Nanobody substitutions against an archaeal DUF91 protein

The target is a DUF91 domain-containing protein from a Thermoprotei archaeon, possibly a single domain of it. The site is a helical surface of mixed charged and hydrophobic residues. All structures were computer models, and all binding effects were predicted from them rather than measured.

Target sequence: MYHGLKGSKVEVDVIIREGEVVAIEAESYAEEEDVDALALKTRYLERILGKRVAKAYIVAVNISKEALKRAKELGIEAISGNTVG

Starting nanobody: EVQLVESGGGLVQPGGSLRLSCAASGFTSNGYIAAWFRQAPGKEREFVAESFGSDGTFYGASVVGRFTMSRDDSKNTVYLQMNSLRAEDTAVYYCAAEVVRSNGDFTEYWGQGTLVTVSS

Predicted structure:
Amino acid sequence: MYHGLKGSKVEVDVIIREGEVVAIEAESYAEEEDVDALALKTRYLERILGKRVAKAYIVAVNISKEALKRAKELGIEAISGNTVG
Amino acid sequence: EVQLVESGGGLVQPGGSLRLSCAASGFTSNGYIAAWFRQAPGKEREFVAESFGSDGTFYGASVVGRFTMSRDDSKNTVYLQMNSLRAEDTAVYYCAAEVVRSNGDFTEYWGQGTLVTVSS
Repeated sequence: MYHGLKGSKVEVDVIIREGEVVAIEAESYAEEEDVDALALKTRYLERILGKRVAKAYIVAVNISKEALKRAKELGIEAISGNTVG
Repeated sequence: EVQLVESGGGLVQPGGSLRLSCAASGFTSNGYIAAWFRQAPGKEREFVAESFGSDGTFYGASVVGRFTMSRDDSKNTVYLQMNSLRAEDTAVYYCAAEVVRSNGDFTEYWGQGTLVTVSS
């Protein structure tokens, strides 16, 4: 069953397709705790949906160096305009 | 270290209400997934409710519409308001929390449980 967002808003949190889930979190400023929260969110989604989260992305205008390192540690891809710190 | 202590269980009549509390202490992480589970005698543990941050709350089908989960982050406490209780709600109720640790591992913490008996 597809459960995703209509494209009328500025953010898309979750895309579900053919038993796979892609998690996307958008922030104006991403810090380490935002990366940890996304990791927990993906785990939460896997448990609730009974499906694997294939990929998680944190998308930010600014991201701290600590958050970038944490994203790599947790297998989360970071997409950012600026790295701060 | 993280500790979870449930309270508020007891004996209540069918149709009644009861509020469970789960006091959390020892958190050193940014956040946690909070959940309630229950286990009736002779049955497998059943999911009751789960929430994470502002992402909403998910309820088990047997309790949706009757139970409400909430959190008070200032007191580091999780609640389960149980209304319209039925005999089938008799169970030991467990509070659980899941965190991501500094080494990247996910760890679940569980409370000891609190007994709810719904009986006339």

Numbering runs sequentially along each chain. Substitutions were always in the nanobody, and each candidate was compared with its parent, the best design up to that point.

The first candidate combined G31N, G56S and F58I. The glycines had grazed target Leu40 and Tyr44, respectively, and Phe58 had rested on target Ile48. Predicted binding was stronger, making this the parent. Asn31 hydrogen-bonded to the target's Glu33 backbone and met Ala37, Ser56 formed a backbone hydrogen bond with Tyr44, and Ile58 reached Tyr44 and Arg47 as well as Ile48. Any of these additions could have helped.

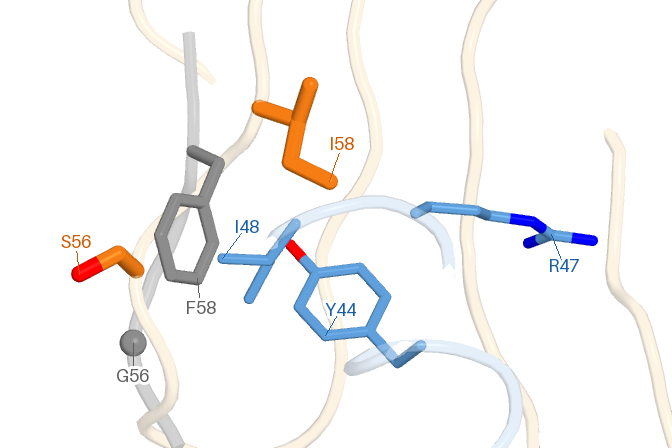
F58I and G56S beside target Tyr44, Arg47 and Ile48, with old side chains gray, new ones orange and target residues blue. Throughout, dashed lines are the polar contacts of just the one model drawn; the text follows the consensus of the predictions, so the two can differ.

S29K, V99T and F106Y changed a hydrogen-bond partner of target Glu33, a marginal contact with Leu40, and a ring against Ala39, Leu40 and Arg43. The candidate outperformed in silico and became the parent. Lys29 formed a salt bridge with target Glu33, a plausible contributor on this acidic patch. Thr99 stayed marginal, and Tyr106 kept Leu40 and Arg43.

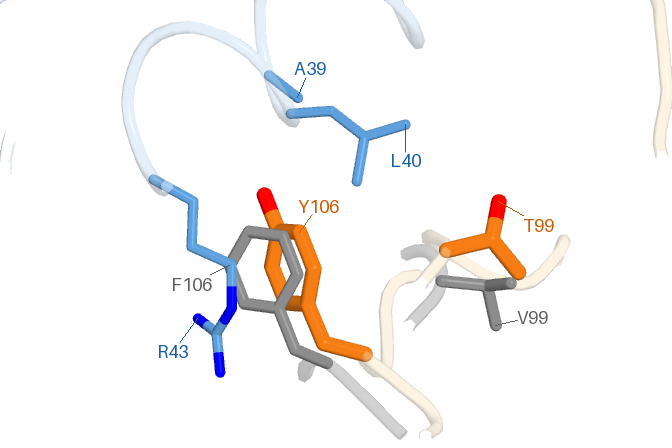
F106Y and V99T near target Ala39, Leu40 and Arg43.

Next came I33M, F52Y and S102A. Ile33 had contacted target Leu40 and Tyr44, Phe52 had covered Ala37, Leu40, Lys41 and Tyr44, and Ser102 had a backbone hydrogen bond with Arg70. Predicted binding was weaker, so the parent stayed. Met33 traded Leu40 for Arg47, Tyr52 hydrogen-bonded to the Ala37 backbone, and Ala102 kept its bond. Nanobody Asn31 moved from target Glu33 to Asp36, but no single cause stood out.

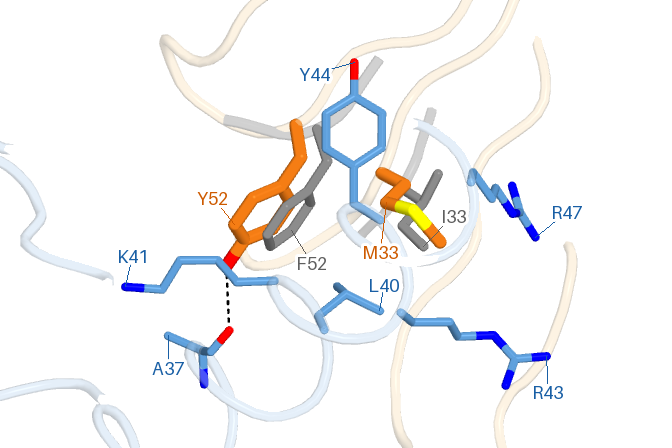
F52Y and I33M with target Ala37, Leu40, Lys41, Tyr44 and Arg47.

F52Y returned with R101G and Y106F, altering the ring over target Ala37 through Tyr44, a backbone link to Arg70, and the ring against Leu40 and Arg43. Predicted binding was essentially unchanged, and the parent was kept. Tyr52 again bonded to target Ala37, Phe106 regained Ala39, and Gly101 preserved the Arg70 link, which suggested that the arginine side chain was dispensable.

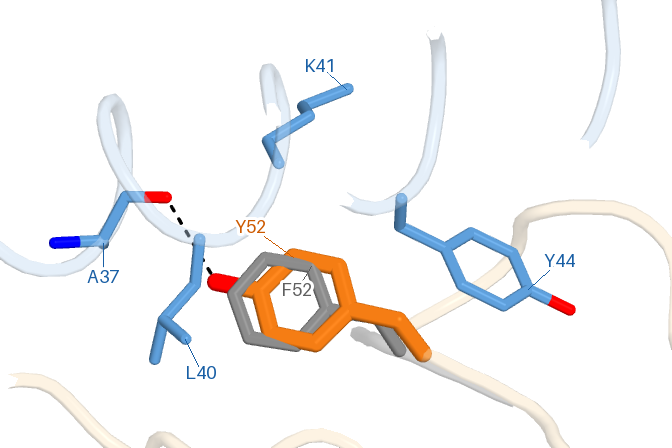
F52Y against target Ala37, Leu40, Lys41 and Tyr44.

I33G, F52P and N103F replaced two residues lying against target Leu40 and Tyr44 and one brushing Arg70. They were predicted to diminish binding sharply and were dropped. The nanobody shifted, with Phe103 reaching target Glu73, Leu74 and Gly75. Neither Gly33 nor Pro52 contacted Tyr44, so lost hydrophobic coverage was a likely cost.

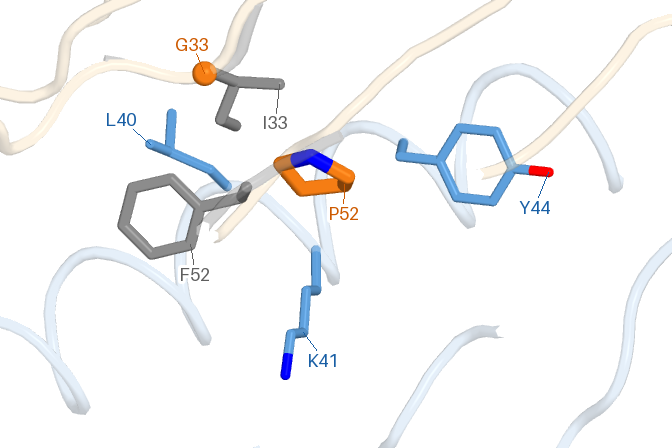
F52P and I33G near target Leu40, Lys41 and Tyr44, with the parent overlaid on the new pose.

N31H, V100Q and Y106A changed residues touching target Glu33 and Ala37, Asp36, and Leu40 and Arg43, respectively. This candidate underperformed in silico and was set aside. Gln100 gained contacts, including a hydrogen bond to target Arg43, but His31 lost the Glu33 hydrogen bond, Lys29 lost its salt bridge, and Ala106 made no lasting contact. The losses probably outweighed the gains.

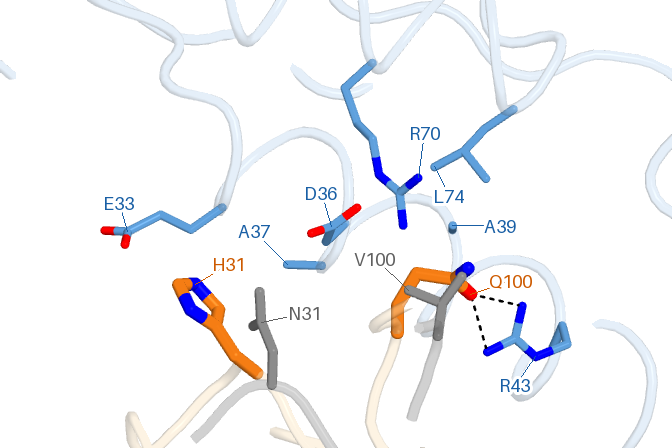
V100Q and N31H among target Glu33, Asp36, Ala37, Ala39, Arg43 and Leu74.

S51T, F52W, S102R and E108D were tried together. Ser51 had skimmed target Tyr44, Phe52 had covered Ala37, Leu40, Lys41 and Tyr44, Ser102 had bonded to Arg70, and Glu108 had no regular partner. The set was predicted to stabilize the complex and became the parent. Trp52 covered the same residues with a larger ring, and Arg102 added a salt bridge to target Glu32; either could have helped. Thr51 and Asp108 gained nothing, while nanobody Lys29 lost its salt bridge and Ile33 lost target Leu40.

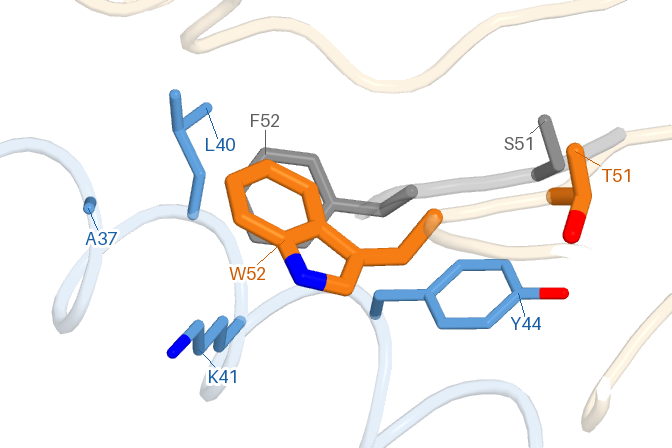
F52W and S51T beside target Ala37, Leu40, Lys41 and Tyr44.

S54G, D105E and T107V changed positions with no persistent target contact. The predicted effect was neutral, and the parent remained. The new residues were equally unengaged, which probably explained the tolerance.

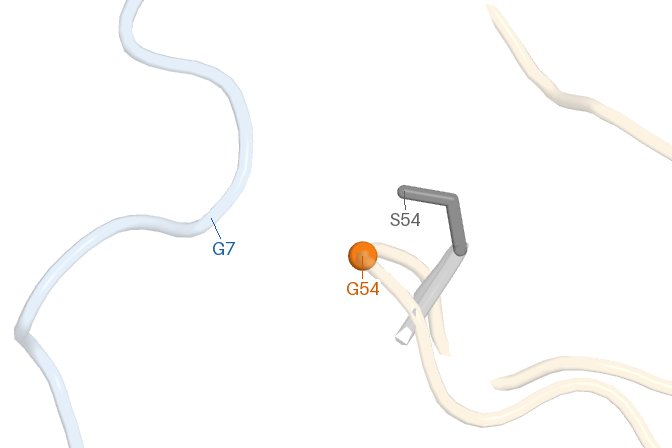
S54G near target Gly7.

T99R, R101N, N103P and Y106F altered light contacts with target Leu40 and Arg70, a backbone bond to Arg70, and the ring against Leu40 and Arg43. Predicted binding was much weaker, and the candidate was discarded. In a changed orientation, Arg99 had no partner, Asn101 lost the Arg70 bond, Pro103 met target Thr42 and Ile76, and Phe106 kept only Arg43. Proline or the bulky Arg99 may have reshaped CDR3.

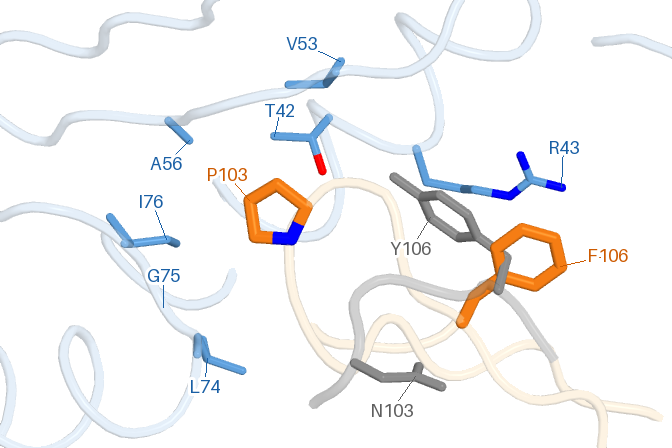
N103P and Y106F near target Thr42, Arg43 and Ile76, with the parent overlaid on the new pose.

T51H, I58F, R101Y and R102K replaced a slight contact with target Tyr44, the isoleucine against Tyr44, Arg47 and Ile48, and two arginines linked to Arg70, one also paired with Glu32. The predicted effect was strongly negative, so the parent stood. No reliable binding arrangement emerged, leaving no contacts to explain the loss.

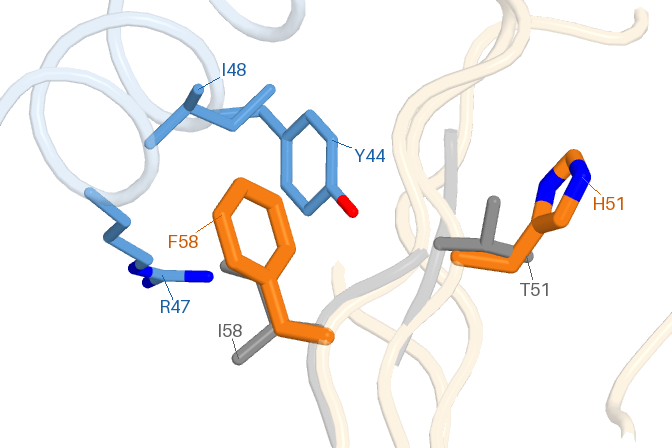
I58F and T51H near target Tyr44, Arg47 and Ile48, with the variant placed on the parent's pose.

I33L, E50Y and E98P came next. Ile33 and Glu50 had contacted target Tyr44, Glu50 had paired with Arg47, and Glu98 with both Arg43 and Arg47. The candidate underperformed badly in silico and was rejected. Its placement was uncertain, plausibly because both acidic partners for the target's arginines were gone.

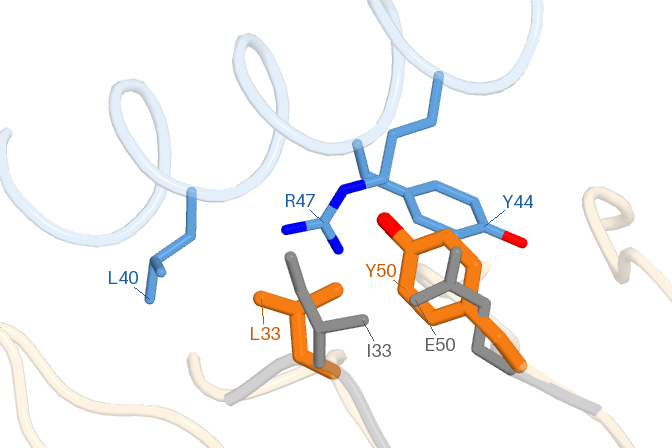
E50Y and I33L near target Leu40, Tyr44 and Arg47, with the variant placed on the parent's pose.

R101S, N103S and T107V changed a backbone partner of target Arg70, a faint contact with it, and an unengaged position. Predicted binding held level, and the parent was retained. Ser101 kept the hydrogen bond, as glycine had, and the other two gained nothing, again suggesting that the backbone mattered most here.

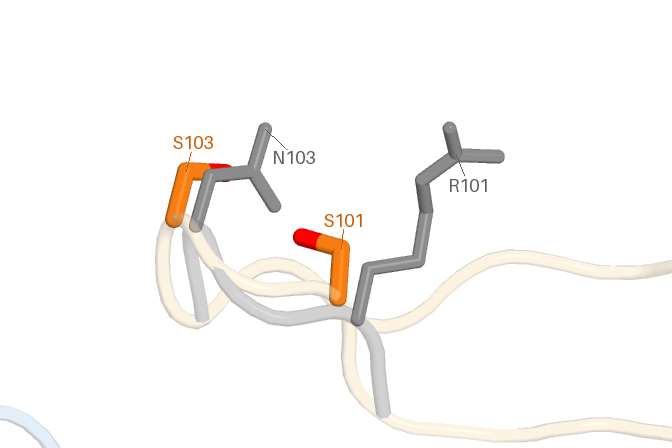
R101S and N103S, with no target residue close enough to show.

S56G, E98L and R102S replaced a hydrogen-bond partner of target Tyr44, the acid bridging Arg43 and Arg47, and the arginine linked to Glu32 and Arg70. They were predicted to destabilize the complex greatly and were not kept. The model gave no dependable orientation. Since Gly56 and Ser102 had occurred in the starting design, losing Glu98 was the leading suspect.

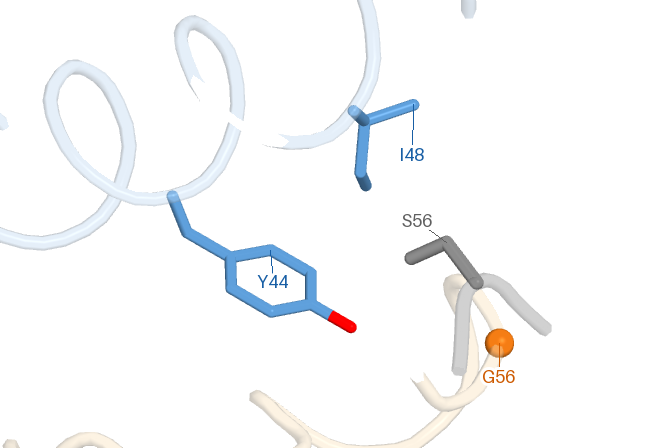
S56G near target Tyr44 and Ile48.

E50P, W52Y and S56K changed three contacts with target Tyr44, including the acid paired with Arg47. Predicted binding was far weaker, leaving the parent in place. The nanobody moved, Pro50 and Lys56 lacked stable partners, and Tyr52 kept only target Lys41. Tyrosine had been tolerated earlier, so the lost acid, a backbone distorted by proline, or the added positive charge seemed likelier causes.

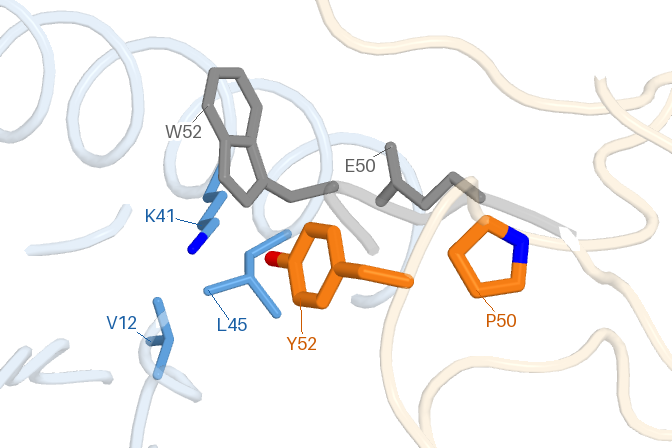
W52Y and E50P near target Val12, Lys41 and Leu45, with the parent overlaid on the new pose.

T28Q, N31Q, I33D and I58F replaced two residues touching target Glu33 and two touching Tyr44. The set was predicted to diminish binding severely and was abandoned. No trustworthy complex was obtained, though putting aspartate's charge into a hydrophobic contact could have been costly.

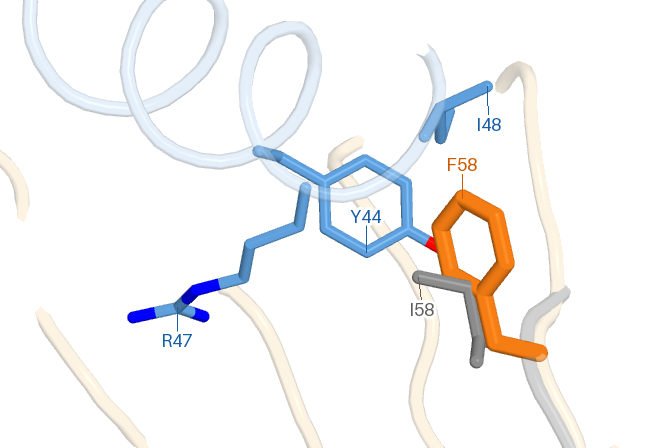
I58F beside target Tyr44, Arg47 and Ile48, with the variant placed on the parent's pose.

T28P, R102Y and G104S changed a contact with target Glu33, the arginine linked to Glu32 and Arg70, and a glycine grazing Arg70 and Leu74. Predicted binding was about the same, and the parent continued. Pro28 loosened from Glu33, and Tyr102 kept only the Arg70 bond. Ser104 bonded to target Arg70 and nanobody Lys29 paired with target Asp34, so either the Glu32 salt bridge mattered little or these gains offset it.

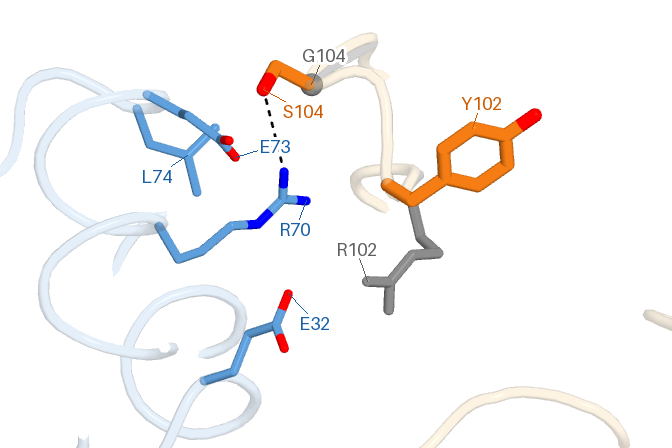
R102Y and G104S near target Glu32, Arg70, Glu73 and Leu74.

I33R, E50Q, W52H and Y106I altered three residues around target Tyr44, one also paired with Arg47, and the ring against Leu40 and Arg43. The predicted effect was heavily negative, and none was carried forward. The nanobody could not be placed reliably. Less aromatic surface and a more positive charge facing the target's arginines were plausible reasons.

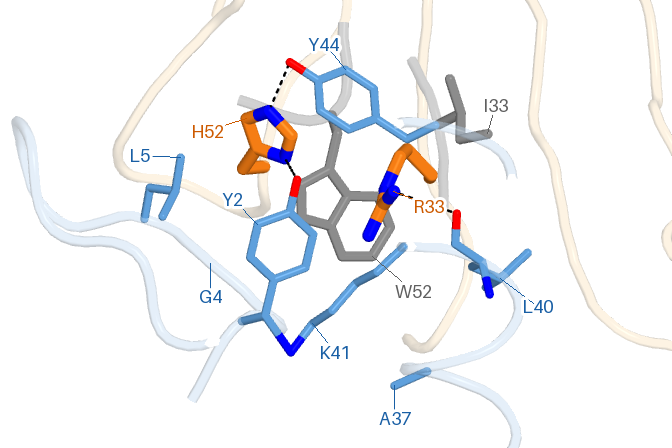
W52H and I33R with target Ala37, Leu40, Lys41 and Tyr44.

I33G, S56G and Y106F changed two contacts with target Tyr44 and the ring against Leu40 and Arg43. Predicted binding was much weaker, so the parent stayed. The nanobody repositioned, and both glycines lost Tyr44, while Phe106 kept its partners and added Ala39. Gly56 and Phe106 had both been accommodated before, pointing tentatively to Gly33.

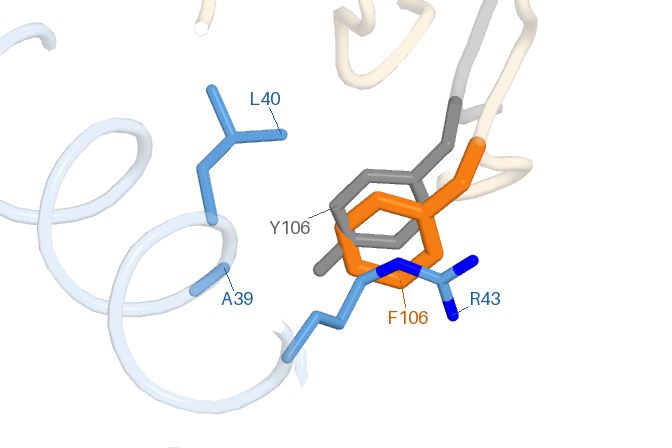
Y106F against target Ala39, Leu40 and Arg43.

The best design was the seventh candidate, carrying S29K, G31N, S51T, F52W, G56S, F58I, V99T, S102R, F106Y and E108D. Its predicted binding was far stronger than the starting nanobody's, with moderate confidence in the modelled interface.

Final nanobody: EVQLVESGGGLVQPGGSLRLSCAASGFTKNNYIAAWFRQAPGKEREFVAETWGSDSTIYGASVVGRFTMSRDDSKNTVYLQMNSLRAEDTAVYYCAAETVRRNGDYTDYWGQGTLVTVSS

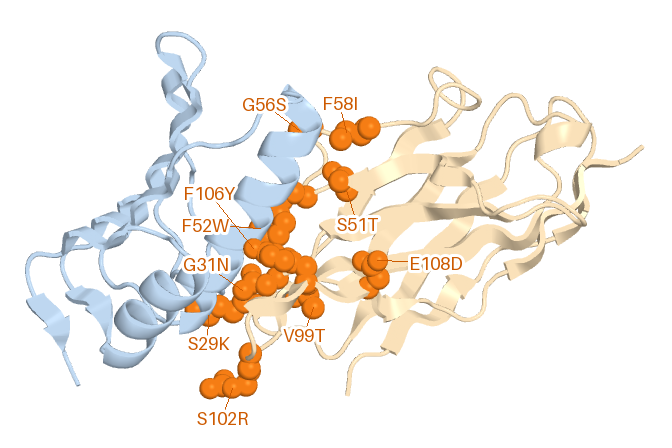
The final complex, with the target pale blue, the nanobody pale orange and substituted side chains as orange spheres.

Although no substitution was tested alone, the predictions favored hydrophobic coverage of target Leu40, Tyr44 and Ile48, supplied by a large aromatic at nanobody position 52, isoleucines at 33 and 58, and an aromatic at 106. They favored nanobody Glu50 and Glu98 opposite target Arg43 and Arg47, with small polar Asn31 and Ser56 providing hydrogen bonds. Nanobody positions 101 and 102 held target Arg70 through their backbones and accepted several side chains, while 54, 105 and 107 tolerated the modest changes tried. The changes to avoid, each seen only in candidates with much weaker predicted binding, were loss of either glutamate, glycine or a charged residue at 33, and proline at 50, 52, 98 or 103.